# Tuning a nanobody against CheD

The target was the probable chemoreceptor glutamine deamidase CheD from Methanococcus maripaludis.

Target sequence: MVLKVKMGDIGVAKSPESIETLLGSCVAIILYDRGKKIGGVAHVMLPKSRNSSEKNPGKYANTAIPELINRMAKLGARKDKLTTKLAGGAAMFKCNSNTIDVGKKNIEASREEVKKMGLRIASEDLGGDTGRTITLSLKDGSVLVRTGSELKTI

Starting nanobody: QLQLVESGGGLVQAGGSLRLSCTASGSSDIMGWFRQGPGKEREFVASIAVESGNPYYADSVKGRFTISRDNAKNTLYLQMNSLKSEDTAVYYCAAGEYLRGQYLFSHWGKGTRVTVSS

Computed backbone of the complex, before any changes:
């Protein structure tokens, strides 16, 4: 069974399920509790929200992480056992002086917010100019990354 | 069509402060400030995402400039402190849209001149 996470959404699941999401400039924040075999993915679209009552917490790096941890905790995960993987943040289109590259900003914000929460980053596959599909396997916490014709595990 | 009207430019001594304002006639996803100094290309200064309130700054102005926005008045501000002669430029208000993982600035004001004297 594969849970698909849409842009701006959060998905959590247990073994033996998998979680999949398709990434362009968005960043997947991927959390995994190895002992409980519980994981989650946030599909972050934008770096940060300053709104205290954000309606779509999965949309922003700073609001997505607390919400992801909370949903995983409801399944039995423990924050102090979580490892983090990050993927995405591609520059999908040419930037110029009149544009701001949101992919790069999402990478910066995701790293910053993960560190603020005291979470350990185990691996990353960030940046570039090509979209990605990632699949988190909850059996072992491995993340399969597909970029065009390439496959790799992080 | 979105209209942007700047005000607040002027002559100021180095080390001084100035506050620029920009009133917009409509909505956008992002508003910001760009500047063009004598003989230079236009460069990014600061921006603020309208929905989230998240600011972005060029490295050259971090810690000295603060961007803010009054939602009710649809007015963008740039507080410029510790001004340097290198800050001398025409400052342009800009507004833009989120499009395919980018903010694109597509609407521009006429500019307001800031001169920093030594």
């Amino acid at each position: 069974m594969v849970l698909k996470v849409k842009m701006g959404d959060i998905g959590v699941a247990k073994s033996p399920e998998s979680i999949e999401t398709l990434l362009g400039s968005c960043v997947a924040i991927i959390l995994y509790d190895r002992g409980k075999k519980i994981g989650g993915v946030a599909h972050v679209m934008l770096p940060k929200s300053r709104n205290s009552s954000e309606k779509n917490p999965g949309k922003y790096a700073n609001t997505a992480i607390p919400e992801l941890i909370n949903r995983m905790a409801k399944l039995g995960a423990r924050k102090d056992k979580l490892t983090t993987k990050l993927a995405g943040g591609a520059a999908m289109f040419k930037c110029n002086s009149n544009t701001i590259d949101v992919g790069k900003k999402n990478i910066e914000a995701s790293r910053e917010e993960v560190k603020k929460m005291g979470l350990r980053i185990a691996s990353e596959d960030l940046g570039g100019d090509t979209g990605r599909t990632i699949t988190l396997s909850l059996k072992d916490g491995s993340v399969l990354v597909r970029t065009g014709s390439e496959l790799k595990t992080i | 069509q979105l209209q942007l009207v700047e005000s607040g430019g002027g002559l100021v001594q180095a080390g001084g402060s100035l506050r620029l304002s920009c009133t917009a006639s409509g909505s956008s996803d992002i508003m910001g400030w760009f500047r063009q100094g004598p003989g230079k290309e236009r460069e990014f200064v600061a921006s603020i995402a309208v929905e989230s309130g998240n600011p972005y700054y060029a490295d050259s102005v971090k810690g000295r400039f603060t961007i803010s926005r009054d939602n009710a008045k649809n007015t963008l501000y740039l507080q410029m402190n510790s001004l340097k002669s290198e800050d001398t430029a025409v400052y342009y208000c800009a507004a833009g849209e989120y499009l395919r993982g980018q903010y694109l600035f597509s609407h521009w004001g006429k500019g307001t001149r800031v001169t920093v004297s030594s």

The site had two main parts. Binder residues 51–55 lay against the target's K48–N51 loop and nearby K59 and Y60. Binder residues 100–105 met the target's F93–V102 stretch, where backbone hydrogen bonds joined the chains and side chains covered the hydrophobic target residues F93, I100 and V102.

Each chain is numbered sequentially, without an antibody numbering scheme. All structures and mutation effects came from computation, not from experiment.

## 1. E51Y and F105L

The first candidate, E51Y with F105L, was predicted to bind more weakly than the starting design, which remained the baseline. Binder E51 had formed a salt bridge with target K59, while binder F105 had rested on target I100. The mutant could not be placed reliably, so its contacts were uncertain and neither mutation could be blamed alone.

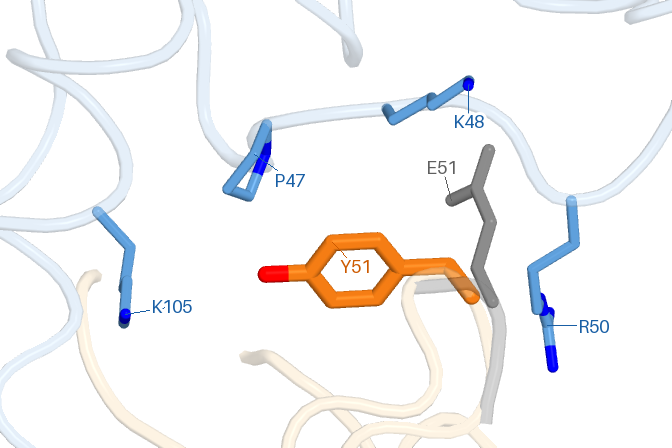
E51Y near target P47, K48, R50 and K105, with the old binder laid onto the new pose (old side chain gray, new orange, target residues blue). Here and below, any dashes link polar atoms that lie close in one sampled model; the text goes by what most predictions agree on, which may be fewer bonds.

## 2. L104E

The predicted effect of L104E was slightly positive, and this candidate became the baseline. Leucine had touched target N98 and T99. Glutamate kept only the latter contact, while binder F34 picked up target N98. These polar neighbors may have offered little reward for a hydrophobic side chain.

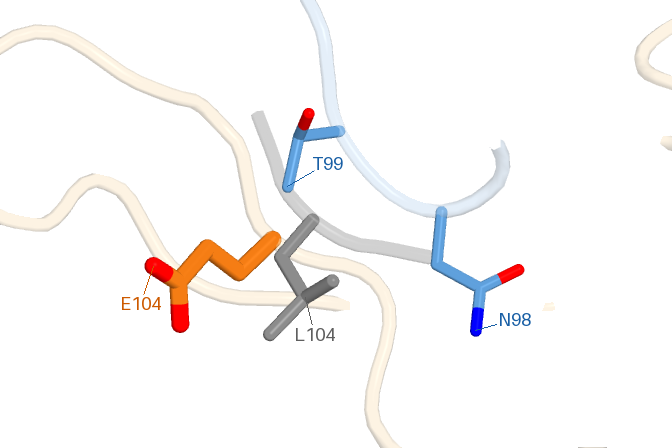
L104E beside target N98 and T99.

## 3. S52Y and G53Q

Together, S52Y and G53Q were strongly disfavored by the calculation and were dropped. Binder S52 had nestled against target S49 and Y60, sharing a backbone hydrogen bond with target R50, which binder G53 only grazed. No dependable binding arrangement emerged afterward. Tyrosine was plausibly too large for the serine's space, although glutamine may have contributed.

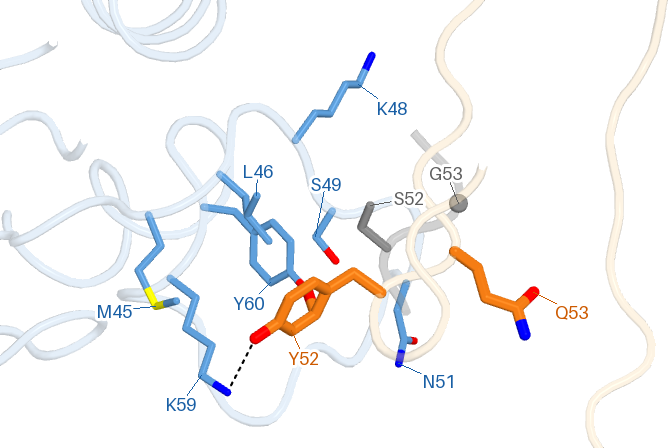
S52Y and G53Q among target residues including K48, S49, N51 and Y60.

## 4. R100I

R100I was predicted to be highly damaging, so the baseline stood. Arginine had lain against target F93, whereas the isoleucine mutant found no convincing fit. Arginine's long chain and flat, charged tip suit an aromatic ring. Isoleucine is shorter and branches next to the backbone, a shape that may have outweighed its hydrophobicity.

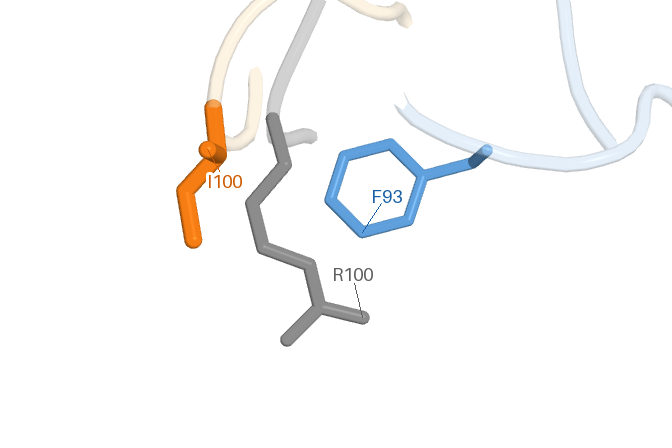
R100I next to target F93.

## 5. N54Y and R100Y

With N54Y and R100Y, the nanobody was predicted to bind more tightly, and both mutations were kept. In the baseline, binder N54 had only brushed the target loop, but tyrosine settled against target K48, possibly using lysine's hydrocarbon stem as a platform. Binder Y100 preserved the contact with target F93. The added packing suggested a benefit from N54Y, though that mutation was never tested alone.

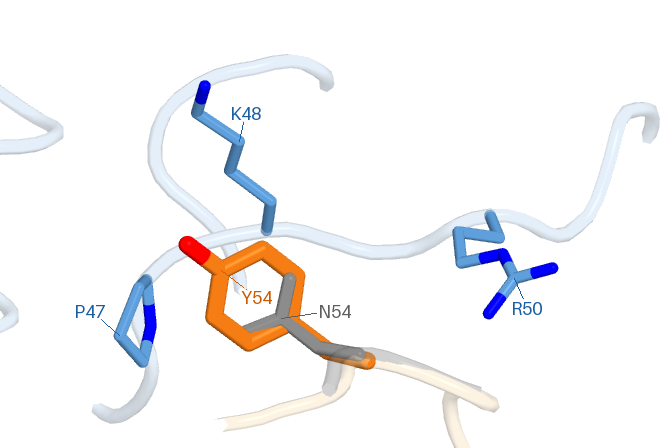
N54Y with target P47, K48 and R50.

## 6. G53R and P55L

The calculation favored G53R with P55L, making this candidate the baseline. Where glycine had scarcely reached target R50, binder R53 made a backbone hydrogen bond to it. Binder L55 leaned on the same residue, as proline had. Replacing a flexible glycine and a rigid proline may have let the binder loop sit better, but their shares could not be separated.

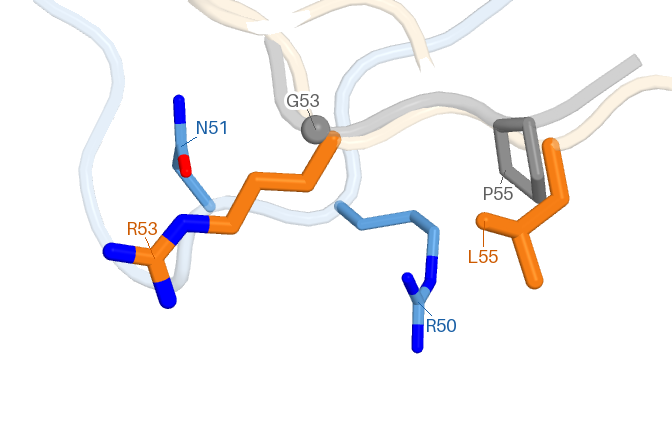
G53R and P55L beside target R50 and N51.

## 7. Y54E and G101Y

Y54E plus G101Y had a negative predicted effect and was discarded. Binder E54 still touched target P47 and K48 and added a hydrogen bond to the latter's backbone. Binder Y101 reached target M7, C26 and S25, but lacked glycine's backbone bond with target V102. Binder Y98 also lost target V102, and binder Y100 lost target F93. The new contacts apparently did not compensate for disturbing this hydrophobic patch.

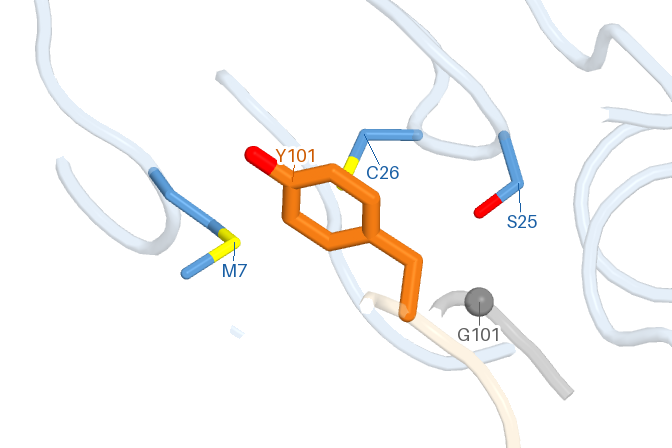
G101Y with target M7, S25 and C26.

## 8. E51A and L55P

E51A with the reversion L55P was predicted to be tolerated, performing about as well as the baseline, which was retained. Alanine gave up the salt bridge to target K59 but kept the backbone bond to target N51, and proline still touched target R50. Among other shifts, binder R53 traded its bond to target R50 for contact with target N51. The salt bridge seemed dispensable, at least in this combination.

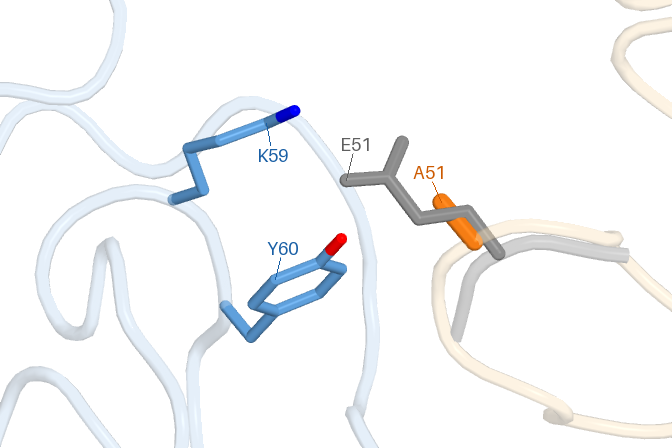
E51A near target K59 and Y60.

## 9. M31V

M31V was predicted to be slightly advantageous and entered the baseline. Neither methionine nor valine made a lasting contact with CheD, so the interface did not explain the small gain.

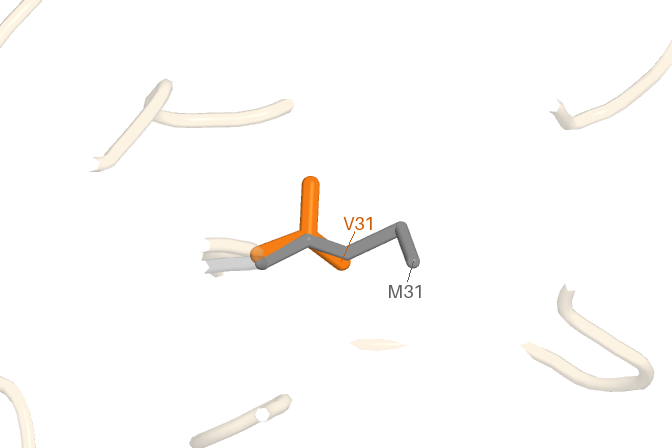
M31V, with no target residue close enough to draw.

## 10. E51H and R53Y

Weaker binding was predicted for E51H with R53Y, and neither was carried forward. Binder Y53 kept the backbone bond to target R50 and added packing against target R50 and N51. However, histidine lacked the salt bridge to target K59, and binder Y98 lost target V102. Since the alanine candidate had managed without that bridge, histidine's bulk or the new tyrosine seemed likelier causes.

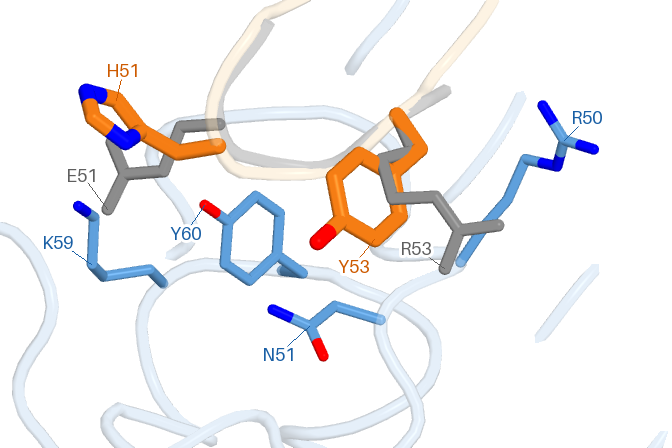
R53Y and E51H with target R50, N51, K59 and Y60.

## 11. I30L and E51L

The pairing of I30L and E51L was disfavored by the calculation and set aside. Binder residue 30 hardly touched target I100 in either form, while binder L51 lost the salt bridge. Elsewhere, binder F34 and F44 came off target N98 and I100, respectively, and binder G101 lost its bond to target V102. These distant losses suggested that the whole nanobody had shifted.

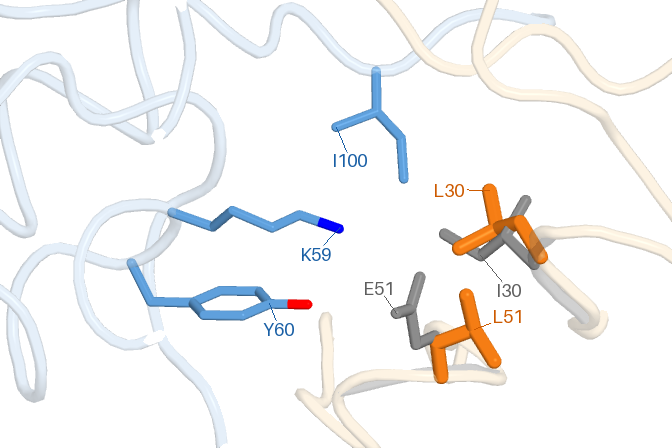
E51L and I30L with target K59, Y60 and I100.

## 12. L99T and Y100R

L99T with the reversion Y100R had an essentially neutral predicted effect, leaving the baseline in place. Binder residue 99 had no consistent target contact before or after, and arginine met target F93 as tyrosine had. Either side chain seemed adequate there, further hinting that N54Y mattered in candidate 5.

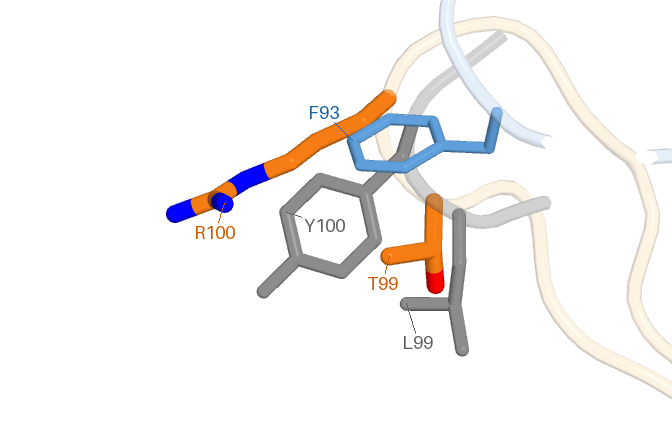
Y100R and L99T with target F93.

## 13. R53H and Y100V

Combining R53H and Y100V was predicted to be damaging, and the pair was rejected. Histidine lost the backbone bond to target R50, as did binder E51 its bond to target N51. Valine still touched target F93, but binder Y98 and Y103 lost packing on target V102 and I100, respectively. Valine branches like isoleucine, so the result echoed candidate 4, although R53H could also have been responsible.

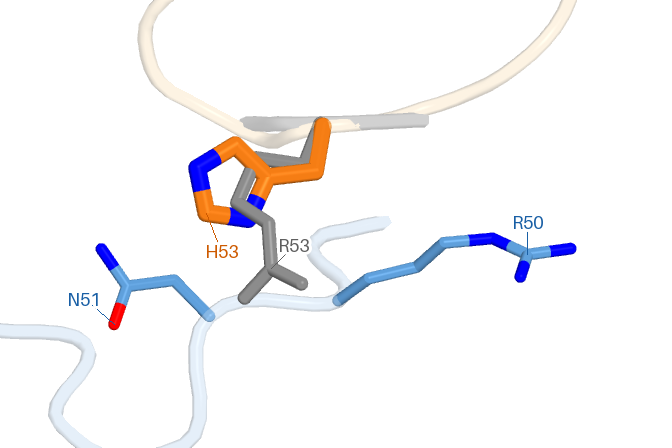
R53H beside target R50 and N51.

## 14. F105S

The F105S candidate was predicted to bind far more weakly and was not kept. Phenylalanine had covered target I100 and shared a backbone hydrogen bond with target N98. With serine, no trustworthy complex was obtained. Because serine can form the same backbone bond, loss of the large hydrophobic ring was the likely cause.

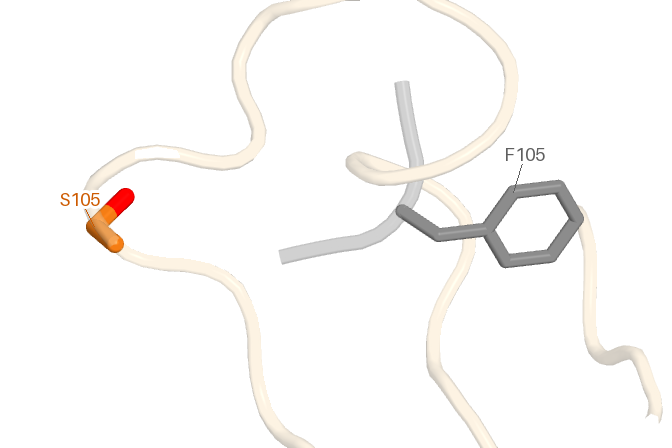
F105S, with the old binder laid onto the new pose and no target residue near enough to draw.

## 15. E51W and Y100F

For E51W with Y100F, the predicted effect was negative, and the baseline held. Phenylalanine maintained contact with target F93. Tryptophan kept the backbone bond to target N51 but lost the salt bridge, and binder S52 came away from target S49. Crowding by tryptophan was a reasonable inference, though removing the tyrosine hydroxyl may also have mattered.

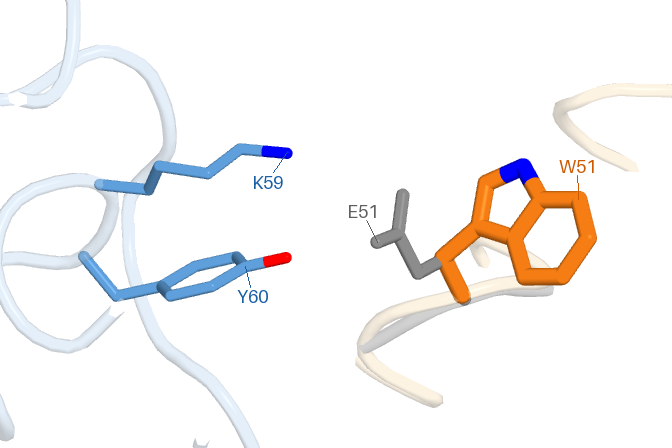
E51W near target K59 and Y60.

## What CheD wants from a binder

The best design was candidate 9: QLQLVESGGGLVQAGGSLRLSCTASGSSDIVGWFRQGPGKEREFVASIAVESRYLYYADSVKGRFTISRDNAKNTLYLQMNSLKSEDTAVYYCAAGEYLYGQYEFSHWGKGTRVTVSS

It carried M31V, G53R, N54Y, P55L, R100Y and L104E. The calculation favored it far above the starting nanobody, although confidence in its modelled interface was only moderate.

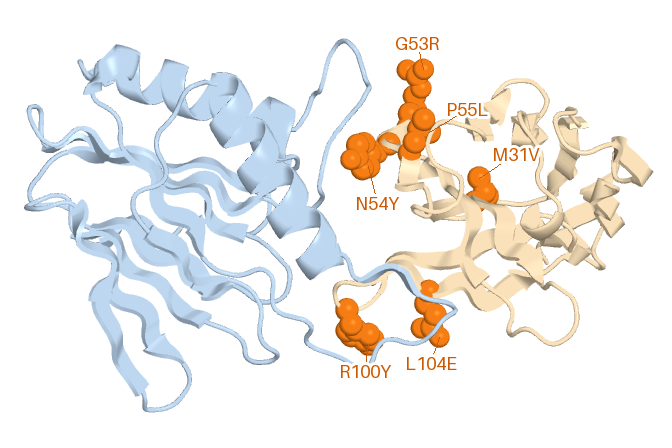
The final complex, with CheD pale blue, the nanobody pale orange and side chains that differ from the start as orange spheres.

Along the target's F93–V102 stretch, the predictions favored backbone pairing through binder G101, Y103 and F105, with the rings of binder Y98, Y103 and F105 covering target L46, I100 and V102. Single mutations gave the clearest advice: keep phenylalanine at binder 105 and avoid isoleucine at binder 100, where tyrosine or arginine suited target F93. Glutamate at binder 104 and valine at binder 31 were mildly preferred.

At the target's P47–N51 loop, the predictions favored a small serine at binder 52, followed by arginine, tyrosine and leucine. Binder 51 accepted glutamate or alanine, whereas every candidate with a ring or leucine there was disfavored, as were those with tyrosine at binder 52 or 101. These lessons came from paired mutations and were less certain, but they argued against adding bulk at those three positions.